Target, a tetratricopeptide repeat protein from Burkholderia (possibly a single domain of it): MAELDNELYERIGALSDAGDALMEDGDYEGALEKFRAGFDLLPEPKTNWEAGTWLMAAIGDANFLQEDYAAGCDNLGQAMHFPNAIGNPFLHLRLGQCQFELGNLDRAADELMRAYMAGGPELFEDEDARYLRFLATRAEGIETP

Starting design, a 63-residue minibinder: SREEILKFIKESVEKLEKVLAEGDKEKGYEKIMELLREFKKKFDSRRYYPKLVFILGMVYLKN

The predicted pose of the binder on its target:
Amino acid sequence: MAELDNELYERIGALSDAGDALMEDGDYEGALEKFRAGFDLLPEPKTNWEAGTWLMAAIGDANFLQEDYAAGCDNLGQAMHFPNAIGNPFLHLRLGQCQFELGNLDRAADELMRAYMAGGPELFEDEDARYLRFLATRAEGIETP
Amino acid sequence: SREEILKFIKESVEKLEKVLAEGDKEKGYEKIMELLREFKKKFDSRRYYPKLVFILGMVYLKN
């Protein structure tokens, strides 16, 4: 079990919080700068740390919101190698959305199904209706509004 | 407010950890869904709802 030093954890958390505030302002490039700075503070190997999971998730979310779907696929795909990532409904949702926007429909269906299985239709409630409608064309038992 | 939302998230993690420590994974899942519904009832925050989903997902998978 790997644990970060408390001061380091707090520094990384502050950068994450600053990035989140920039996300609220729509400053995705500024947010990415903060999240990457926090990620860079992680001791090697970076895949030891749960903080890496939430930083990579934040980076992938920013990539998605700025419509950089290729970066989103890269970063969210890499996030799956971090602790407690595989099976997380948010990570699979965002990765599936990025794959969908790139036209990688088979991969998109797989990731969105994983998100749906874990989070149900409520996970999609605030998302563009296209994603759940697409999933419904690929799988049975999908509840659509 | 942002401060109230961050407090809710922290308390939600603590509540979920307590349920999971008592040993029933199904009760853990039910607690997550309860917390997510409570969040939407108290706050109109499209920015922080996905963060809560992510964080509770990590806590659940850890246990």

The site on the target has a nonpolar middle, formed by W54, A57, P89, F90 and L91, next to a loop carrying N84, G87 and N88. Around it lie acidic residues, including D20, E24, E50, D61, E125 and D126. The binder meets this surface mainly with helix 3.

Nothing here is measured: structures and outcomes alike come from computational prediction. Each mutant is made from the best design so far, called the reference, and compared with it.

## K62->Q

The predicted effect of K62->Q on binding is detrimental. In the reference, this lysine near the end of helix 3 lies against target E50 and forms a salt bridge with it. Glutamine is polar but uncharged, and the mutant cannot be placed on the target with confidence. Loss of the charge pair is a plausible cause.

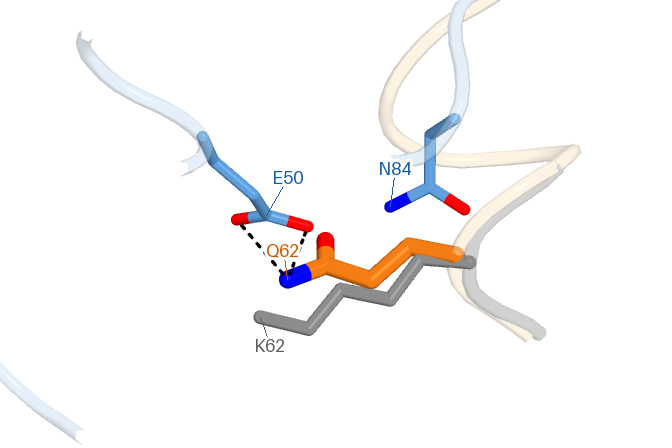
K62->Q, with the old side chain in gray, the new one in orange, and target E50 and N84 in blue. Here and below, any dashes link polar atoms that lie close in one sampled model; the text follows the consensus of the predictions, so the two can differ.

## K62->G

The K62->G mutant is expected to lose affinity for the target. Glycine leaves no side chain to reach target E50, and the binding pose is again uncertain. Glycine also favors helices less, but since helix-friendly glutamine loses too, the missing charge is the simpler shared explanation. K62 stays.

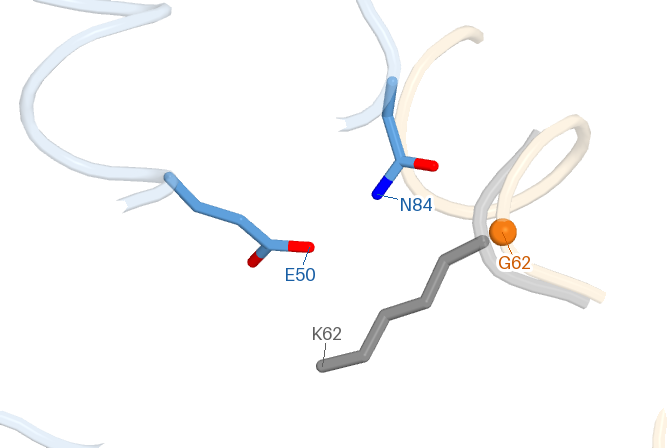
K62->G, shown with target E50 and N84.

## P50->V

Here the change is P50->V, and predicted binding is essentially unaffected. Proline and valine both rest against target F90 from helix 3, which suggests that either small nonpolar side chain can do the job. A salt bridge appears between binder R46 and target E127 without a clear net benefit, so the reference keeps proline.

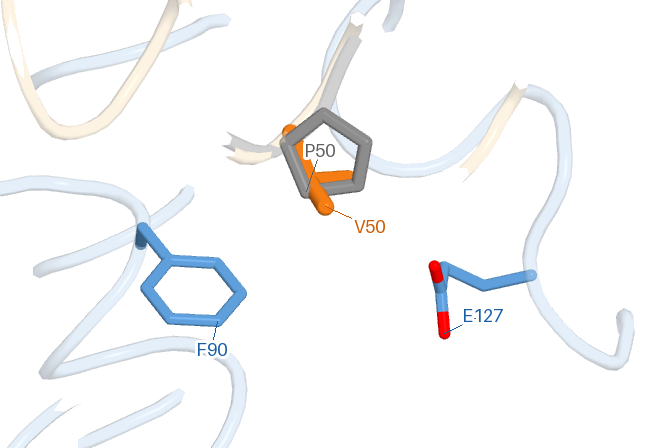
P50->V, shown with target F90 and E127.

## F54->H

F54->H likely makes a far poorer binder than the reference. From the middle of helix 3, F54 nestles among target T53, W54, A57, N88, F90 and L91, and its backbone hydrogen bonds to N88. The histidine mutant has no reliable pose. A smaller, more polar ring probably fills this largely hydrophobic pocket poorly and costs more to strip of water.

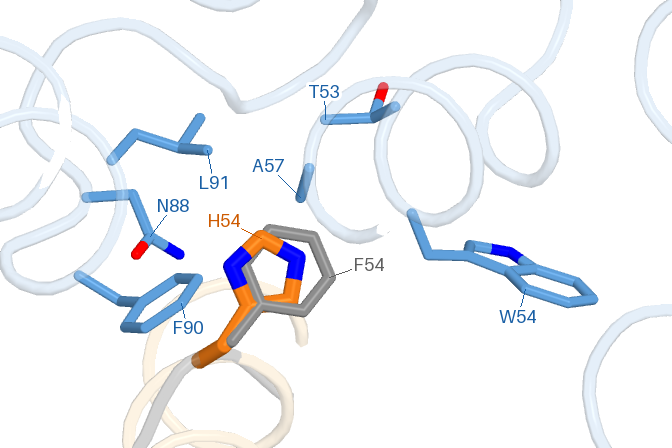
F54->H laid onto the reference pose, among target T53, W54, A57, N88, F90 and L91.

## M58->S

Relative to the reference, M58->S weakens the modelled association. M58 sits one turn beyond binder F54 and lies across target E50, T53 and W54. With serine, the binder's placement becomes uncertain. A short polar side chain presumably cannot cover the surface that flexible, nonpolar methionine does.

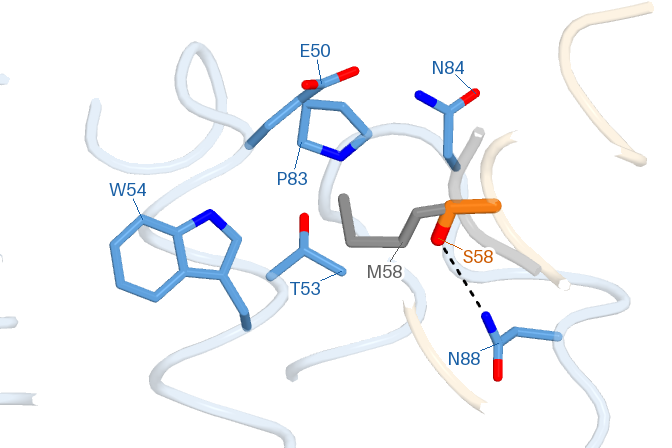
M58->S, with nearby target residues including E50, T53 and W54.

## F54->Y

The F54->Y mutant is predicted to bind far worse. Tyrosine keeps the ring that occupies the pocket by target W54, A57 and L91, yet no dependable pose emerges. The only addition is a hydroxyl, which may find neither room nor a hydrogen bond partner. Together with histidine, this suggests a pocket that is selective for both shape and nonpolar character.

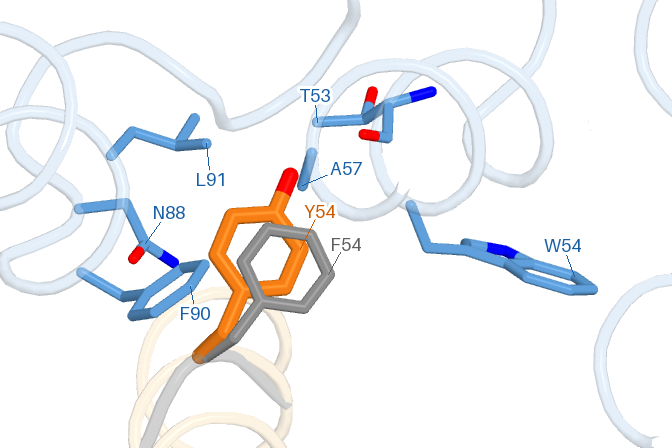
F54->Y laid onto the reference pose, among target T53, W54, A57, N88, F90 and L91.

## M58->R

The computed effect of M58->R on binding is strongly detrimental. Arginine is long and could in principle pair with target E50, but the prediction settles on no trustworthy arrangement. Methionine also covers target T53 and W54, where partly burying a bulky charged group may be costly. Both replacements at 58 point toward a preference for a nonpolar side chain, and the starting design remains the reference.

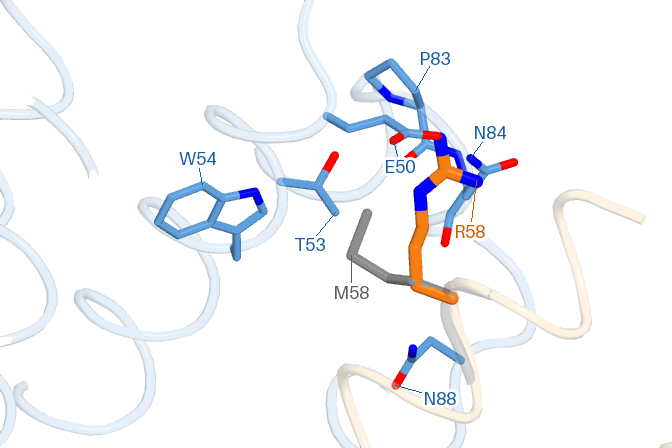
M58->R laid onto the reference pose, with target residues including E50, T53 and W54.

## R47->Y

The R47->Y mutant is predicted to gain a great deal of affinity. At the start of helix 3, arginine forms salt bridges with target D20 and D61 and leans on M23 and E24. Tyrosine gives up both bridges, hydrogen bonds to D20, and lies against D20 and M23.

An acidic patch does not always call for a positive charge. The ring may cover target M23 well and cost less to desolvate, while still offering D20 a polar partner. This mutant becomes the reference, and Y47 is carried forward.

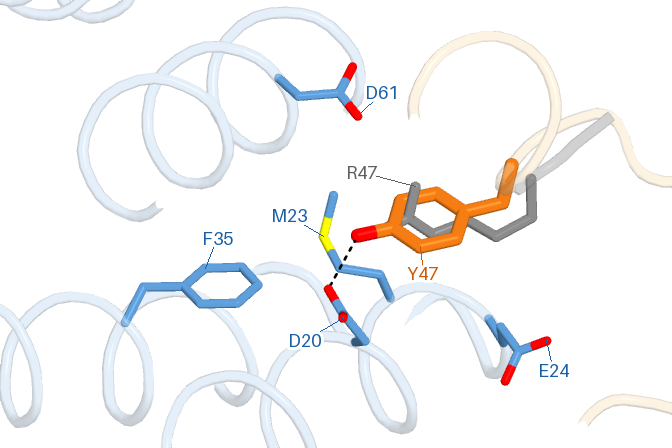
R47->Y, shown with target D20, M23, E24, F35 and D61.

## Y29->F

With Y29->F, predicted binding is greatly diminished. This helix 2 tyrosine only grazes target A118, and phenylalanine does the same. The contacts do not explain why removing the hydroxyl costs so much. Y29 stays.

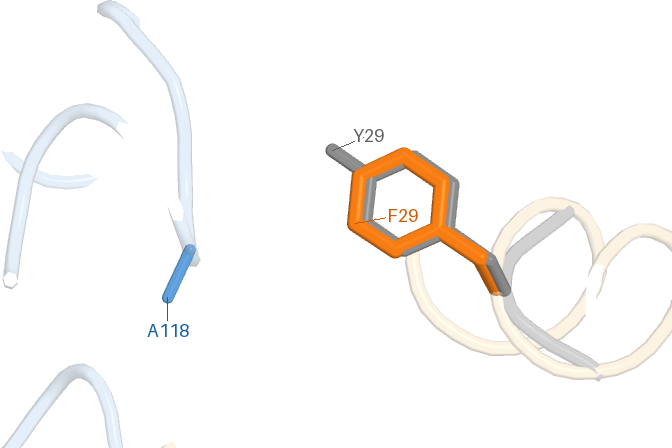
Y29->F, shown with target A118.

## L61->Q

L61->Q is expected to give a poorer binder than the reference. Late in helix 3, leucine sits against the target loop at N84, G87 and N88. Glutamine keeps the N84 contact and adds a hydrogen bond to the backbone of target I86, but gives up the rest. Elsewhere, binder M58 loses touch with target W54, and binder R2 loses its hydrogen bond to the backbone of target D17. The new polar bond apparently does not repay these losses.

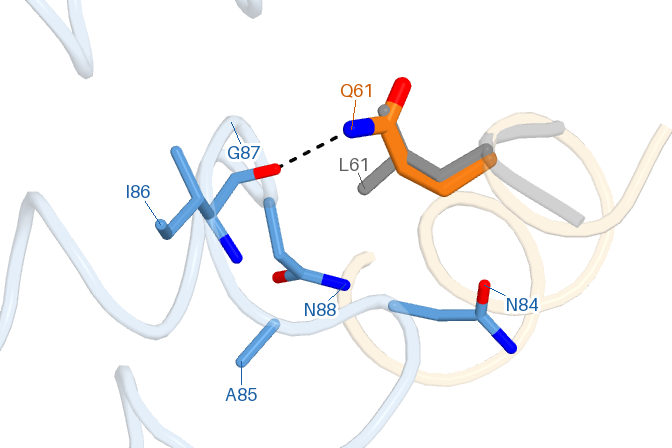
L61->Q, beside target residues N84 through N88.

## L61->P

Compared with the reference, L61->P weakens the predicted association. Proline makes no lasting contact with the target, so leucine's hold on the loop is gone. Neighboring binder K62 also loses its contact and salt bridge with target E50. Proline lacks a backbone NH and may distort the end of the helix, which would account for the damage spreading next door.

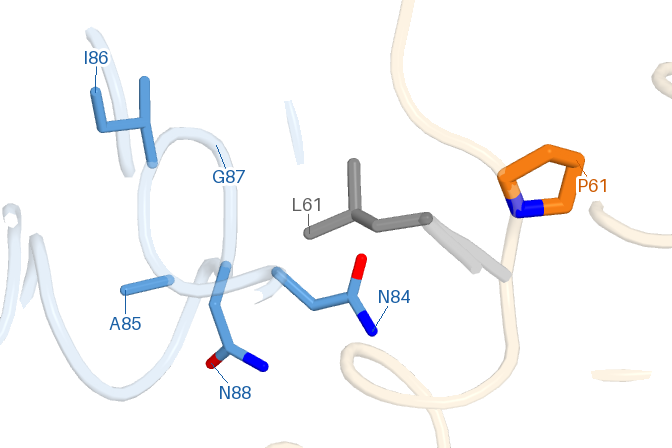
L61->P, beside target residues N84 through N88.

## V53->L

The V53->L mutant binds about equally well in the prediction. Valine on helix 3 contacts target P89 and L123, and leucine reaches F90 as well. On helix 2, binder Y29 settles against target A118, and binder M33 against target G119 and L123. There seems to be room for a larger side chain, but the extra contact brings no clear advantage, and V53 is kept.

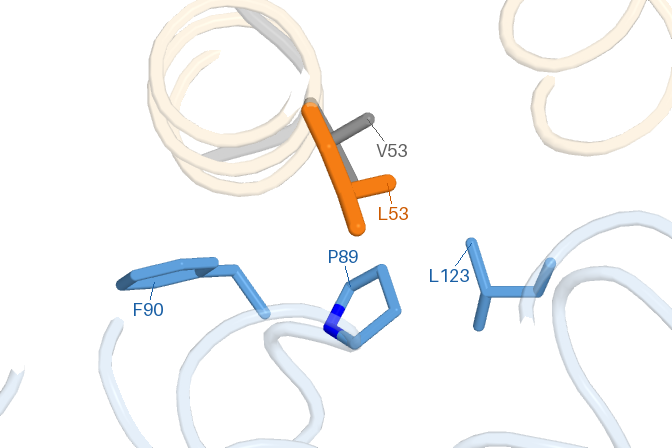
V53->L, shown with target P89, F90 and L123.

## V53->G

The modelled effect of V53->G on binding is unfavorable. Glycine gives up target P89 and L123 and only brushes N88 and F90, while binder P50 loses its contact with F90. Binder Y29 picks up target P89 and A118 and a hydrogen bond to the backbone of G87, but that does not compensate. Since valine and leucine perform alike, the position probably needs some nonpolar bulk, and glycine may also loosen the helix.

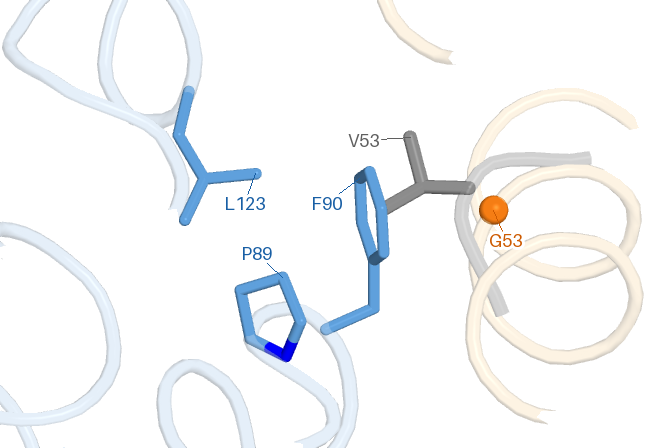
V53->G, shown with target P89, F90 and L123.

## G57->F

The G57->F mutant is expected to gain affinity. Glycine on helix 3 scarcely reaches target N88, whereas phenylalanine rests on target P89. Binder V53 gives up its own contact with P89, and binder Y29 gains a hydrogen bond to the backbone of target A118.

Aromatic rings pair well with proline, and replacing glycine may also steady the helix, so the benefit could have several sources. This mutant, carrying both Y47 and F57, becomes the reference.

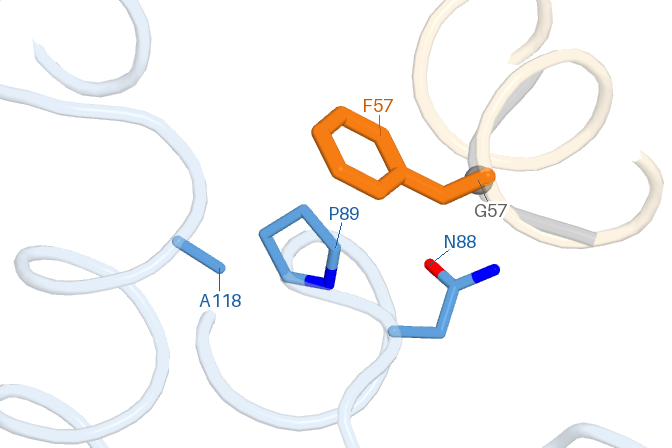
G57->F, shown with target N88, P89 and A118.

## R46->K

Here the change is R46->K, which leaves computed binding about the same. In the loop before helix 3, arginine hydrogen bonds to the backbone of target D126, while lysine finds no consistent partner. That bond appears to contribute little, perhaps because water readily replaces it. The reference keeps R46.

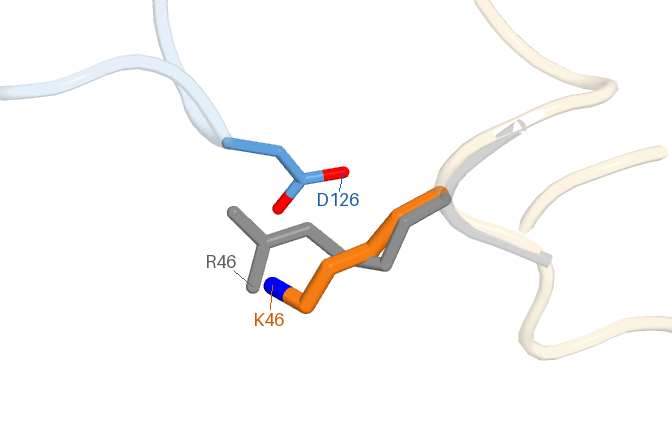
R46->K, shown with target D126.

## K51->E

K51->E gives a far poorer predicted binder than the reference. This helix 3 lysine lies against target D20 and forms a salt bridge with it. Glutamate puts a negative charge close to the same aspartate, probably turning attraction into repulsion. The hydrogen bond from binder R2 to the backbone of target D17 is lost too, and K51 stays.

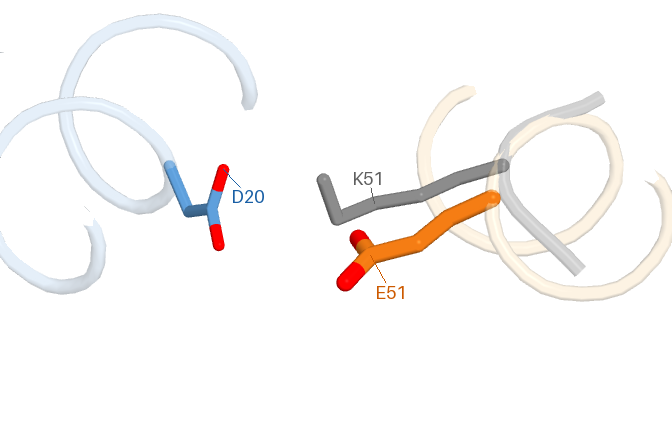
K51->E, shown with target D20.

## The resulting design

The best design overall is R47->Y/G57->F, with a confidently modelled interface and far better predicted binding than the start.

Its sequence: SREEILKFIKESVEKLEKVLAEGDKEKGYEKIMELLREFKKKFDSRYYYPKLVFILFMVYLKN

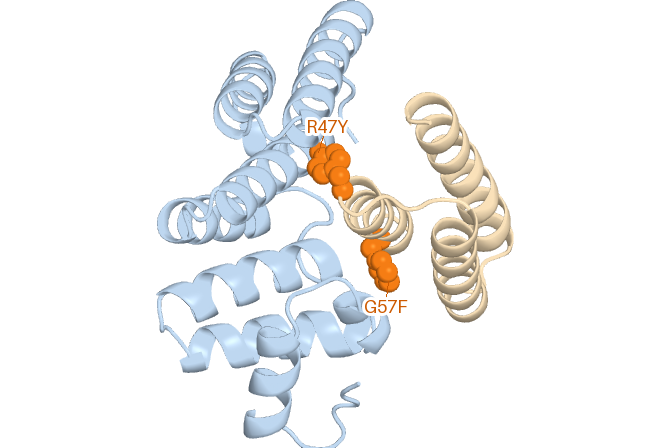
The whole final complex, with the target in pale blue, the binder in pale orange, and the side chains from R47->Y/G57->F as orange spheres.

## What this target wants

The predictions favor a helix with a nonpolar face centered on binder F54, in the pocket lined by target W54, A57, F90 and L91. Around it they favor phenylalanine at binder position 57 against target P89, methionine at 58 by target T53, and leucine at 61 on the target loop. Binder positions 50 and 53 are more forgiving, accepting proline or valine at 50 and valine or leucine at 53, and position 46 takes arginine or lysine.

On the acidic rim, the preference depends on the position. Lysines are favored at binder 51 and 62, opposite target D20 and E50, but at 47 tyrosine does far better than arginine against target D20 and M23. Binder Y29 is also worth keeping, although the reason is unclear.

In the binder, the predictions argue most strongly against histidine or tyrosine at 54, arginine at 58, phenylalanine at 29 and a negative charge at 51. They also disfavor glycine at 53, serine at 58, glutamine or proline at 61, and removing the positive charge at 62.